Redesigning a minibinder against an archaeal peroxiredoxin

The starting design is a 67-residue helical minibinder set against a thioredoxin-dependent peroxiredoxin from Thermoproteaceae.

Target: MVREGELAPDFEAVAHDGSRVRLSDLRGKWVVLYFFPKAFTPGCTREARSFSAEWGEFRKMGVEVMGVSRDDPATLARFAEAEGAGFKFISDQDGSVAKAYGVLGMLGMADRVTFVIDPEGKVAGVVKGFSVRPDQHPEAALRVVTQRARQQ

Starting design: DLSPLFTRKNYKSDDEWKDKTLEFFYNLGIKKGLTFDEIEKSFINILGVPDRDFVEKFIKKKRKEAQ

In silico complex, binder last:
């Protein structure tokens, strides 16, 4: 799994809205890249809803938020609409992005892991594990951004 | 397209929603040759920690049915 201090693996993928996203194009911005198992499932719904509730704060700070799963773009578009998401969902159908980050789990889905990526493209924090609820990922990610931004 | 299977509004309760979600991933885990412990750990990732008791009850039922 990609660790704090490492360069976040670059990727280019299709988002839920049909746009293409390349991580290296986001240099100069903080990026919250959250991996989740499967759209519409209970934990993933709670997490997306929580990120949507916090979206205004992320946007105010100029932080890019992206959710990543193996769902197809059409499924992610319906999920984004259902959960009121203002941020992008990345369709990683072949699992190559999850594999590059080392978060492809035993059931063939991405594990619930959030990477906070700094403006130089380095991982500044990782949110994971059973002690962190799905709905706590946005707050934990935001805390990393605010703490690291103060140290600059 | 499996989205209707996981969509909350297609169920009358959160418990029914969780149960149907777990049933799908249980059958997937069995097909992949995972142990009960591996399947249970994966379910906590799917539902989250607050639903741990629900997952434990589900797995206990499945172990009993397999005897």
């Amino acid at each position: 799994m990609v660790r704090e201090g490492e360069l976040a693996p670059d990727f280019e993928a299709v988002a839920h809205d049909g746009s293409r996203v390349r991580l290296s194009d986001l240099r100069g911005k903080w990026v919250v890249l959250y991996f989740f198992p499967k759209a519409f499932t209970p934990g993933c719904t709670r997490e997306a809803r929580s990120f949507s509730a916090e979206w205004g704060e992320f946007r105010k700070m100029g932080v890019e938020v992206m959710g990543v799963s193996r769902d197809d773009p059409a499924t992610l578009a319906r999920f984004a609409e259902a959960e009121g998401a203002g941020f992008k969902f990345i369709s990683d159908q072949d699992g190559s992005v999850a594999k590059a980050y080392g978060v492809l789990g035993m059931l063939g889905m991405a594990d619930r892991v959030t990477f906070v990526i700094d403006p130089e493209g380095k991982v500044a924090g990782v949110v994971k594990g059973f002690s962190v609820r799905p709905d706590q990922h946005p707050e934990a990610a935001l805390r990393v951004v605010t703490q690291r931004a103060r140290q600059q | 397209d499996l989205s209707p299977l996981f969509t909350r509004k297609n169920y009358k309760s959160d418990d029914e929603w969780k149960d149907k979600t777990l049933e799908f991933f249980y059958n997937l885990g069995i097909k992949k040759g995972l142990t009960f412990d591996e399947i249970e750990k994966s379910f906590i990732n799917i539902l989250g920690v607050p639903d741990r008791d629900f997952v434990e009850k589900f797995i206990k039922k499945k172990r009993k049915e397999a005897q």

The binder's opening loop lies over target K38 and F40 and reaches R78. Its first two helices cover target T41, P42 and the loop bearing M106, L107 and M109. The binder loop after helix 2 meets target F130, R133 and R46. All structures and binding outcomes here are computed by a predictive model, and none is measured experimentally. Each mutant is made from, and compared with, the best design so far, called the template.

1. S3E leaves predicted binding about the same. In the opening loop, serine's hydrogen bond to target R78 becomes a salt bridge, and contact with target F40 persists. The charge pair brings no evident advantage, so serine stays.

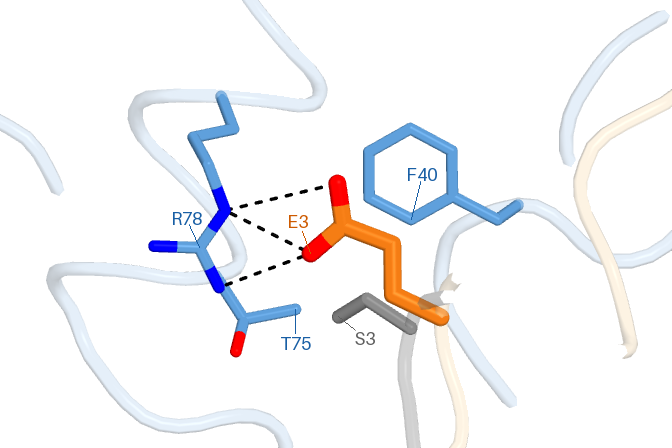
S3E beside target F40, T75 and R78, with the old side chain gray, the new one orange and target residues blue. Throughout, dashed lines are the polar contacts of just the one model drawn; the text goes by what most predictions agree on, which may be fewer bonds.

2. L34K also makes little difference to predicted binding and is not kept. Leucine, in the loop between helices 1 and 2, rests on target M106 and L107, whereas lysine only grazes L107. Binder K41 picks up contact with target M106, which may compensate.

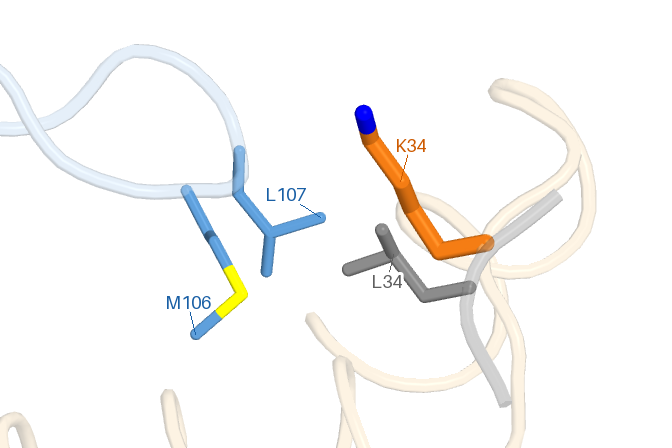
L34K beside target M106 and L107.

3. T7P with S42E is predicted to strengthen binding. In the opening loop, proline settles against target F40, which threonine hardly reaches. In helix 2, glutamate keeps target L107 and adds M106, despite lying near negatively charged D111. Binder S3 loses its hydrogen bond to target R78. This mutant does not separate the two changes, and both enter the template.

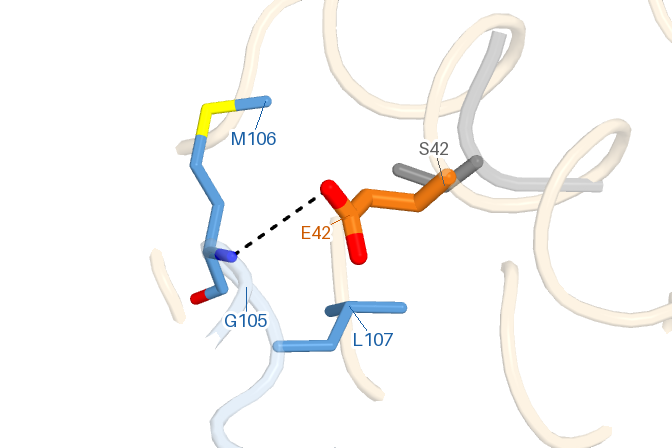
S42E beside target G105, M106 and L107.

4. P7K with V49Q is predicted to bind worse. Lysine still meets target F40 but brings a positive charge near R78. Glutamine, in the loop after helix 2, meets target F130 with a more polar side chain than valine. Repulsion, loss of proline's rigidity or a poorer nonpolar match could each contribute.

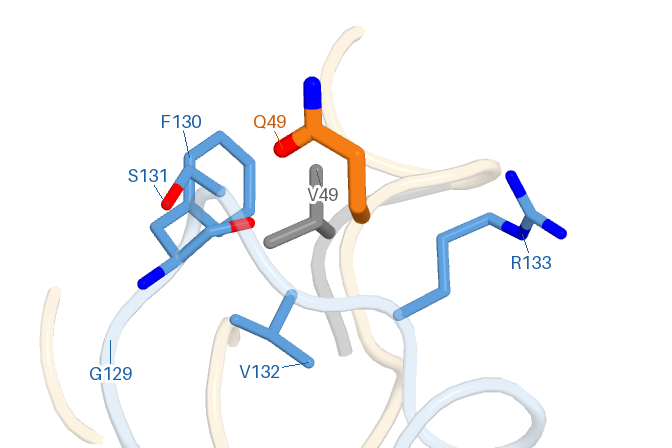
V49Q beside target F130, V132 and R133.

5. With T21V, the modelled interaction gets stronger. This helix 1 position gives up target T41 but keeps P42, whose nonpolar ring plausibly prefers a methyl group to a hydroxyl. Binder P4 and L47 gain backbone hydrogen bonds to target K38 and G43, and binder L5 reaches target T75, while binder W17 loses a hydrogen bond to the target F40 backbone. V21 joins the template.

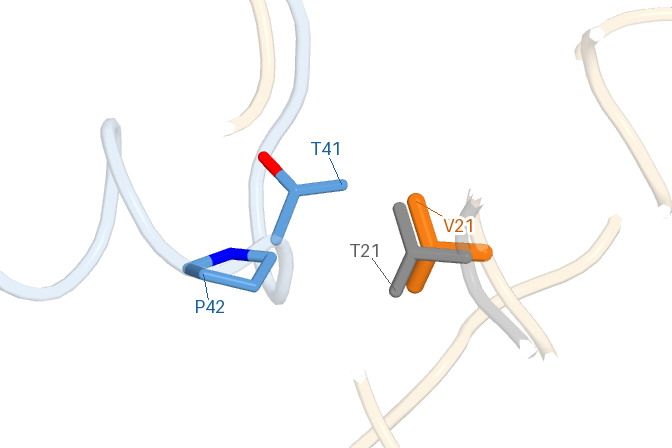
T21V beside target T41 and P42.

6. E38D and L47F, both in helix 2, are together predicted to destabilize the complex. Aspartate retains contact with target M106, and phenylalanine with target P42. However, binder positions 46 and 47 lose their backbone hydrogen bonds to target G43, and F47 bonds to target R46 instead. The larger ring may shift the helix end, although E38D cannot be excluded as a cause.

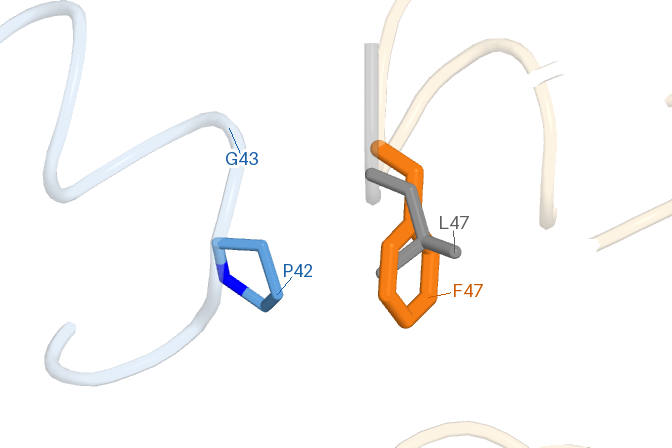
L47F beside target P42 and G43.

7. For L2F with I46Y, predicted binding is much weaker. F2, in the opening loop, keeps leucine's contacts and adds target R70. Y46, in helix 2, trades target T41 for P37 and L107. Meanwhile, binder L5, L28 and L34 lose target T75, L107 and M106, respectively, suggesting that one or both rings fit only by displacing other parts of the interface.

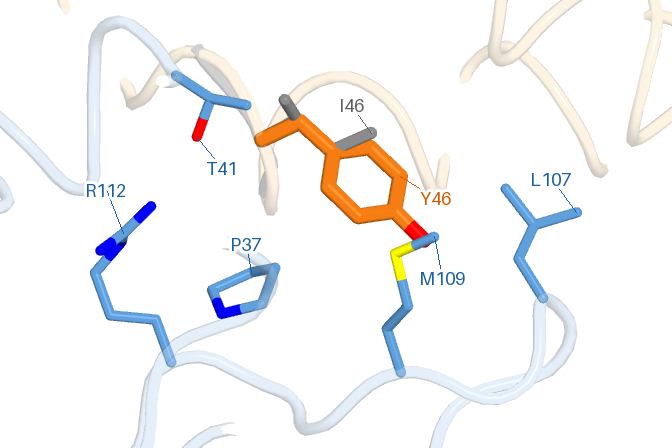
I46Y among target P37, T41, L107, M109 and R112.

8. N45H is predicted to weaken binding. This helix 2 asparagine hydrogen-bonds to target R112 through both its backbone and its side chain. Histidine keeps the backbone bond and touches target F130, but loses the side-chain bond to the R112 backbone. The amide's geometry probably suits this site better than a ring does.

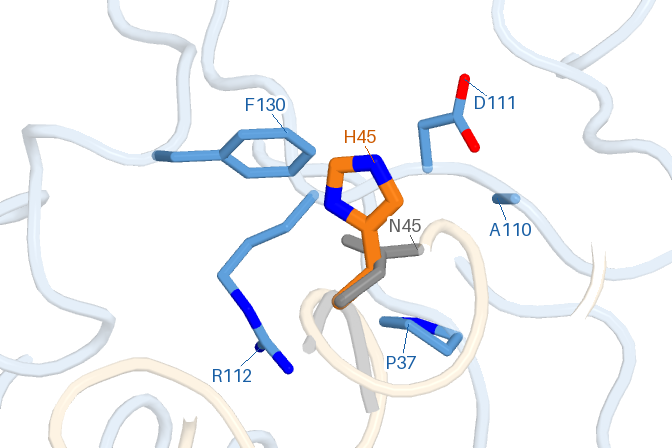
N45H near target D111, R112 and F130.

9. L5Y with L34F is predicted to bind far worse. Both loop positions keep their partners, tyrosine adds target R78, and binder W17 regains its bond to target F40. Yet binder F6 leaves target K38, and binder F25 and L28 leave target L107. Added bulk again appears to cost contacts elsewhere.

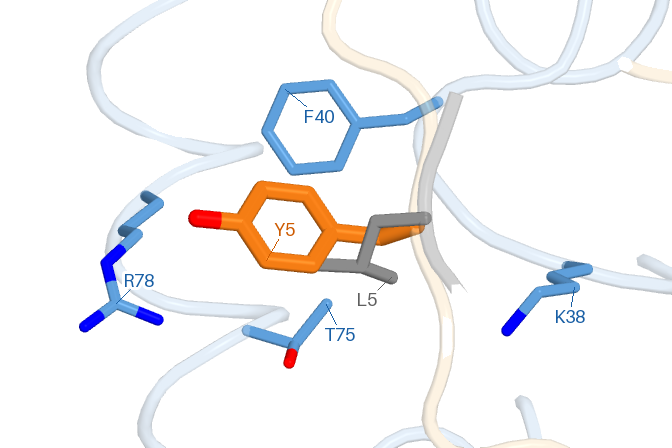
L5Y beside target F40, T75 and R78.

10. With P7L and I46L, the modelled interaction gets weaker. L7 still touches target F40. L46 exchanges target M109 for P37, and its backbone bonds to target R112 in place of G43. Binder L2 and P4 lose their backbone bonds to target K38. A looser opening loop or the altered branching at position 46 could be responsible.

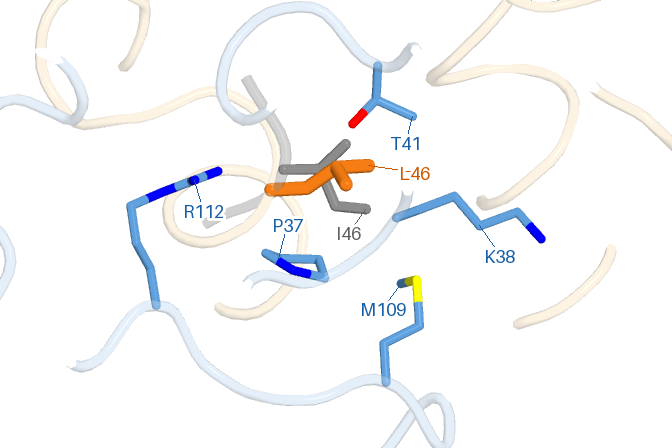
I46L among target P37, T41, M109 and R112.

11. G29L is predicted to destabilize the complex greatly. Glycine in helix 1 scarcely meets target L107, whereas leucine lies against it, and binder E42 is no longer close to target D111. These seemingly favorable shifts do not explain the result. Perhaps the site lacks room for a large side chain.

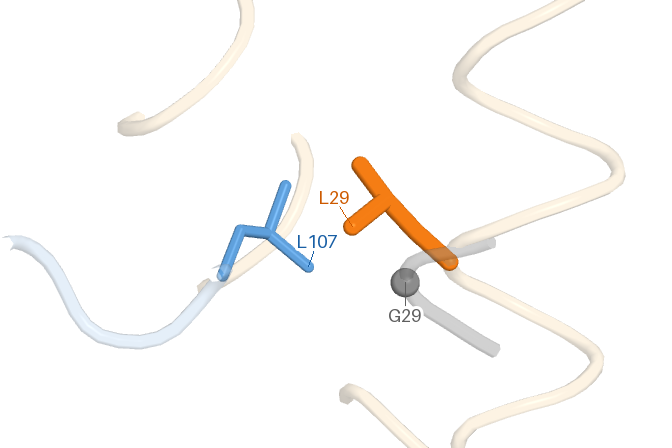
G29L beside target L107.

12. P4L with P7V is predicted to weaken binding sharply. Valine stays on target F40, but L4 loses the backbone bond to target K38 and only brushes R78. Binder L2 releases target K38 and M109, and binder L5 leaves target T75. New contacts from binder D1 and F6 suggest that the loop rearranges without recovering the loss.

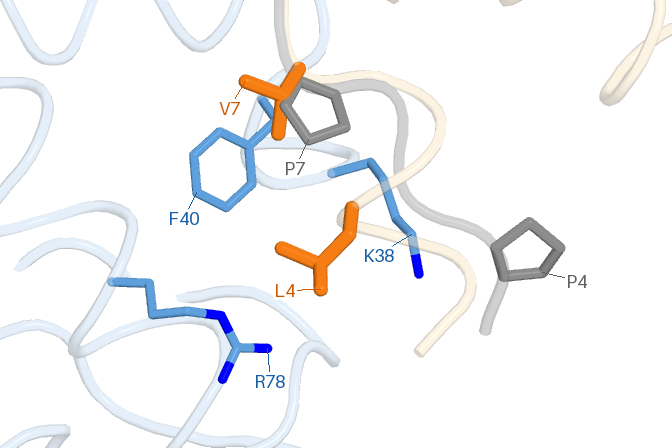
P4L and P7V near target K38, F40 and R78.

13. With P7A alone, predicted binding is much weaker. Alanine hardly reaches target F40, binder L2 and P4 lose their backbone bonds to target K38, and L2 also leaves target M109. This single change isolates the value of P7 in the template. Its ring probably both covers F40 and holds the loop in shape, since lysine, leucine and valine reach F40 yet appear only in mutants with weaker predicted binding.

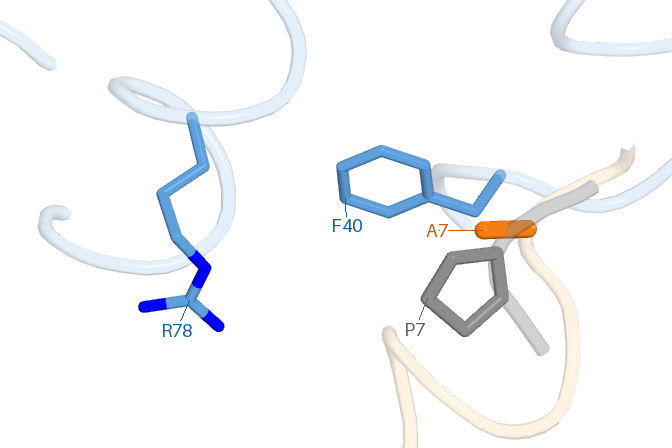
P7A near target F40 and R78.

14. F25Y is predicted to bind worse. The helix 1 ring remains against target L107 and M109 but loses K38, and binder L2 and P4 again lose their bonds to that lysine. The added hydroxyl may be hard to accommodate where helix 1 and the opening loop converge on the target.

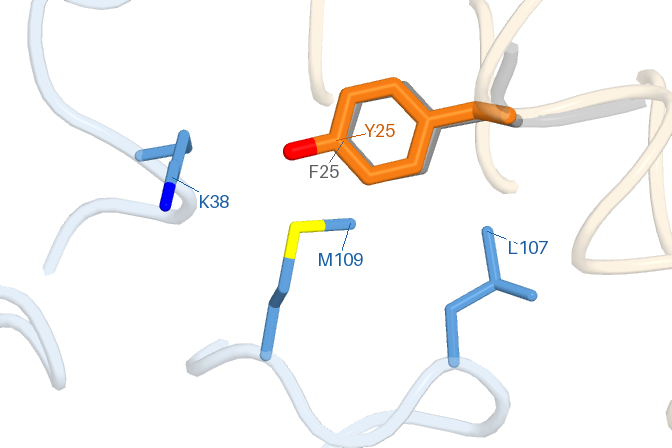
F25Y among target K38, L107 and M109.

15. P50D with R52K is predicted to stabilize the complex. In the loop after helix 2, aspartate keeps proline's contact with target R133 and adds a salt bridge to R46, despite nearby D135. Binder K18 and V49 gain contacts with target P42 and R133, respectively. Position 52, in helix 3, has no lasting target contact before or after. The salt bridge is thus a plausible cause, though neither change is tested alone. Both enter the template.

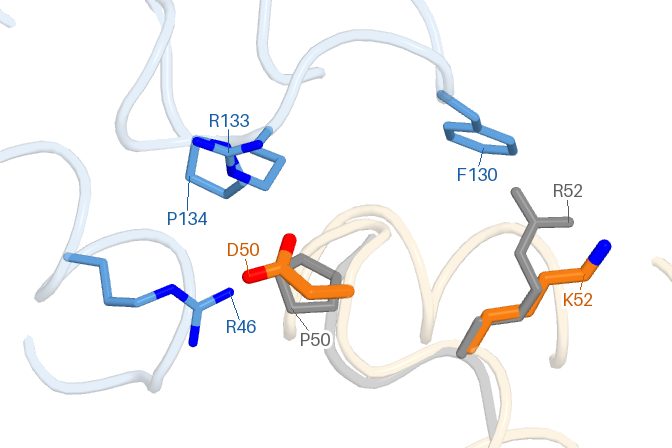
P50D and R52K with target R46, F130, R133 and P134.

16. For K32R with D50A, predicted binding is weaker. Arginine in helix 1 stays against target L107 and adds a hydrogen bond to its backbone. Alanine loses the salt bridge to target R46 and most contact with R133, while binder K18 now lies near the like-charged R46. The result is consistent with a useful acid at position 50, but K32R may share responsibility.

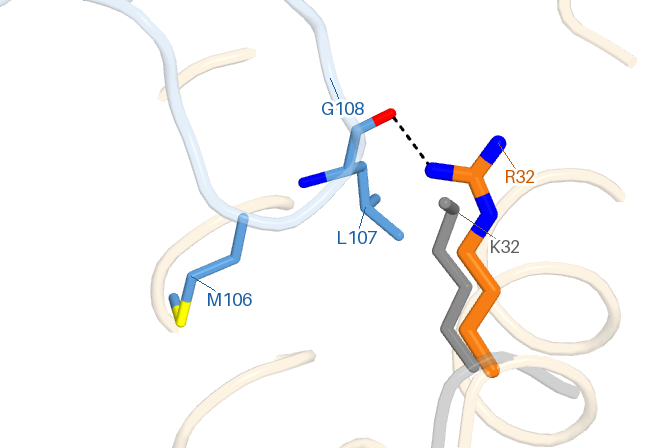
K32R beside target M106, L107 and G108.

17. L5I leaves the modelled interaction essentially unchanged. Isoleucine in the opening loop keeps target F40 and loses T75, suggesting that the latter contact is dispensable. The template retains leucine.

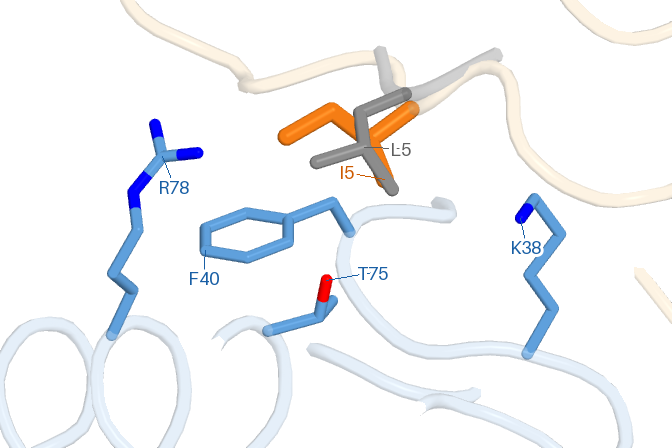
L5I near target K38, F40, T75 and R78.

The best design overall is mutant 15, which carries T7P, T21V, S42E, P50D and R52K. It is predicted to bind far better than the starting design, and its interface is modelled with confidence.

Final design: DLSPLFPRKNYKSDDEWKDKVLEFFYNLGIKKGLTFDEIEKEFINILGVDDKDFVEKFIKKKRKEAQ

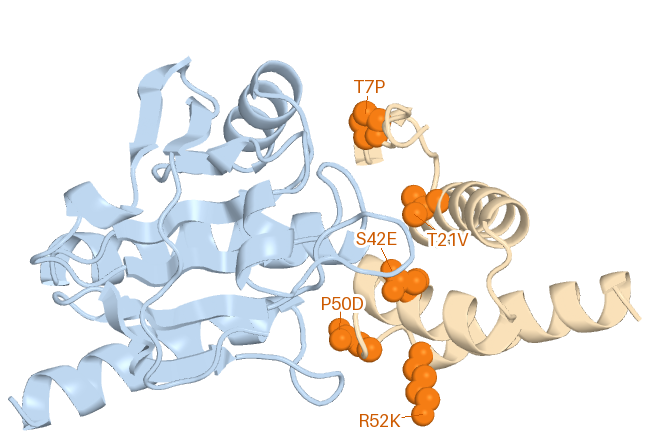
The final complex, with the target pale blue, the binder pale orange and side chains that differ from the start as orange spheres.

The predictions favor a binder with a closely fitted nonpolar face. Binder W17, V21 and L47 cover target P42, while binder F25, L28, L34 and I46 meet the target's M106, L107 and M109. The opening loop does best with proline at position 7 against target F40 and with its backbone bonded to target K38. Polar groups are favored where they have definite partners: the amide of binder N45 at the target R112 backbone, and probably the acids D50 and D51 beside target R46.

Binder positions 3, 5 and 34 tolerate some substitution, but the predictions disfavor replacing P7, adding a hydroxyl to F25 or putting leucine in place of G29. Extra bulk deserves particular caution: every mutant that exchanges a leucine or isoleucine for an aromatic residue is predicted to bind worse, although each carries a second change.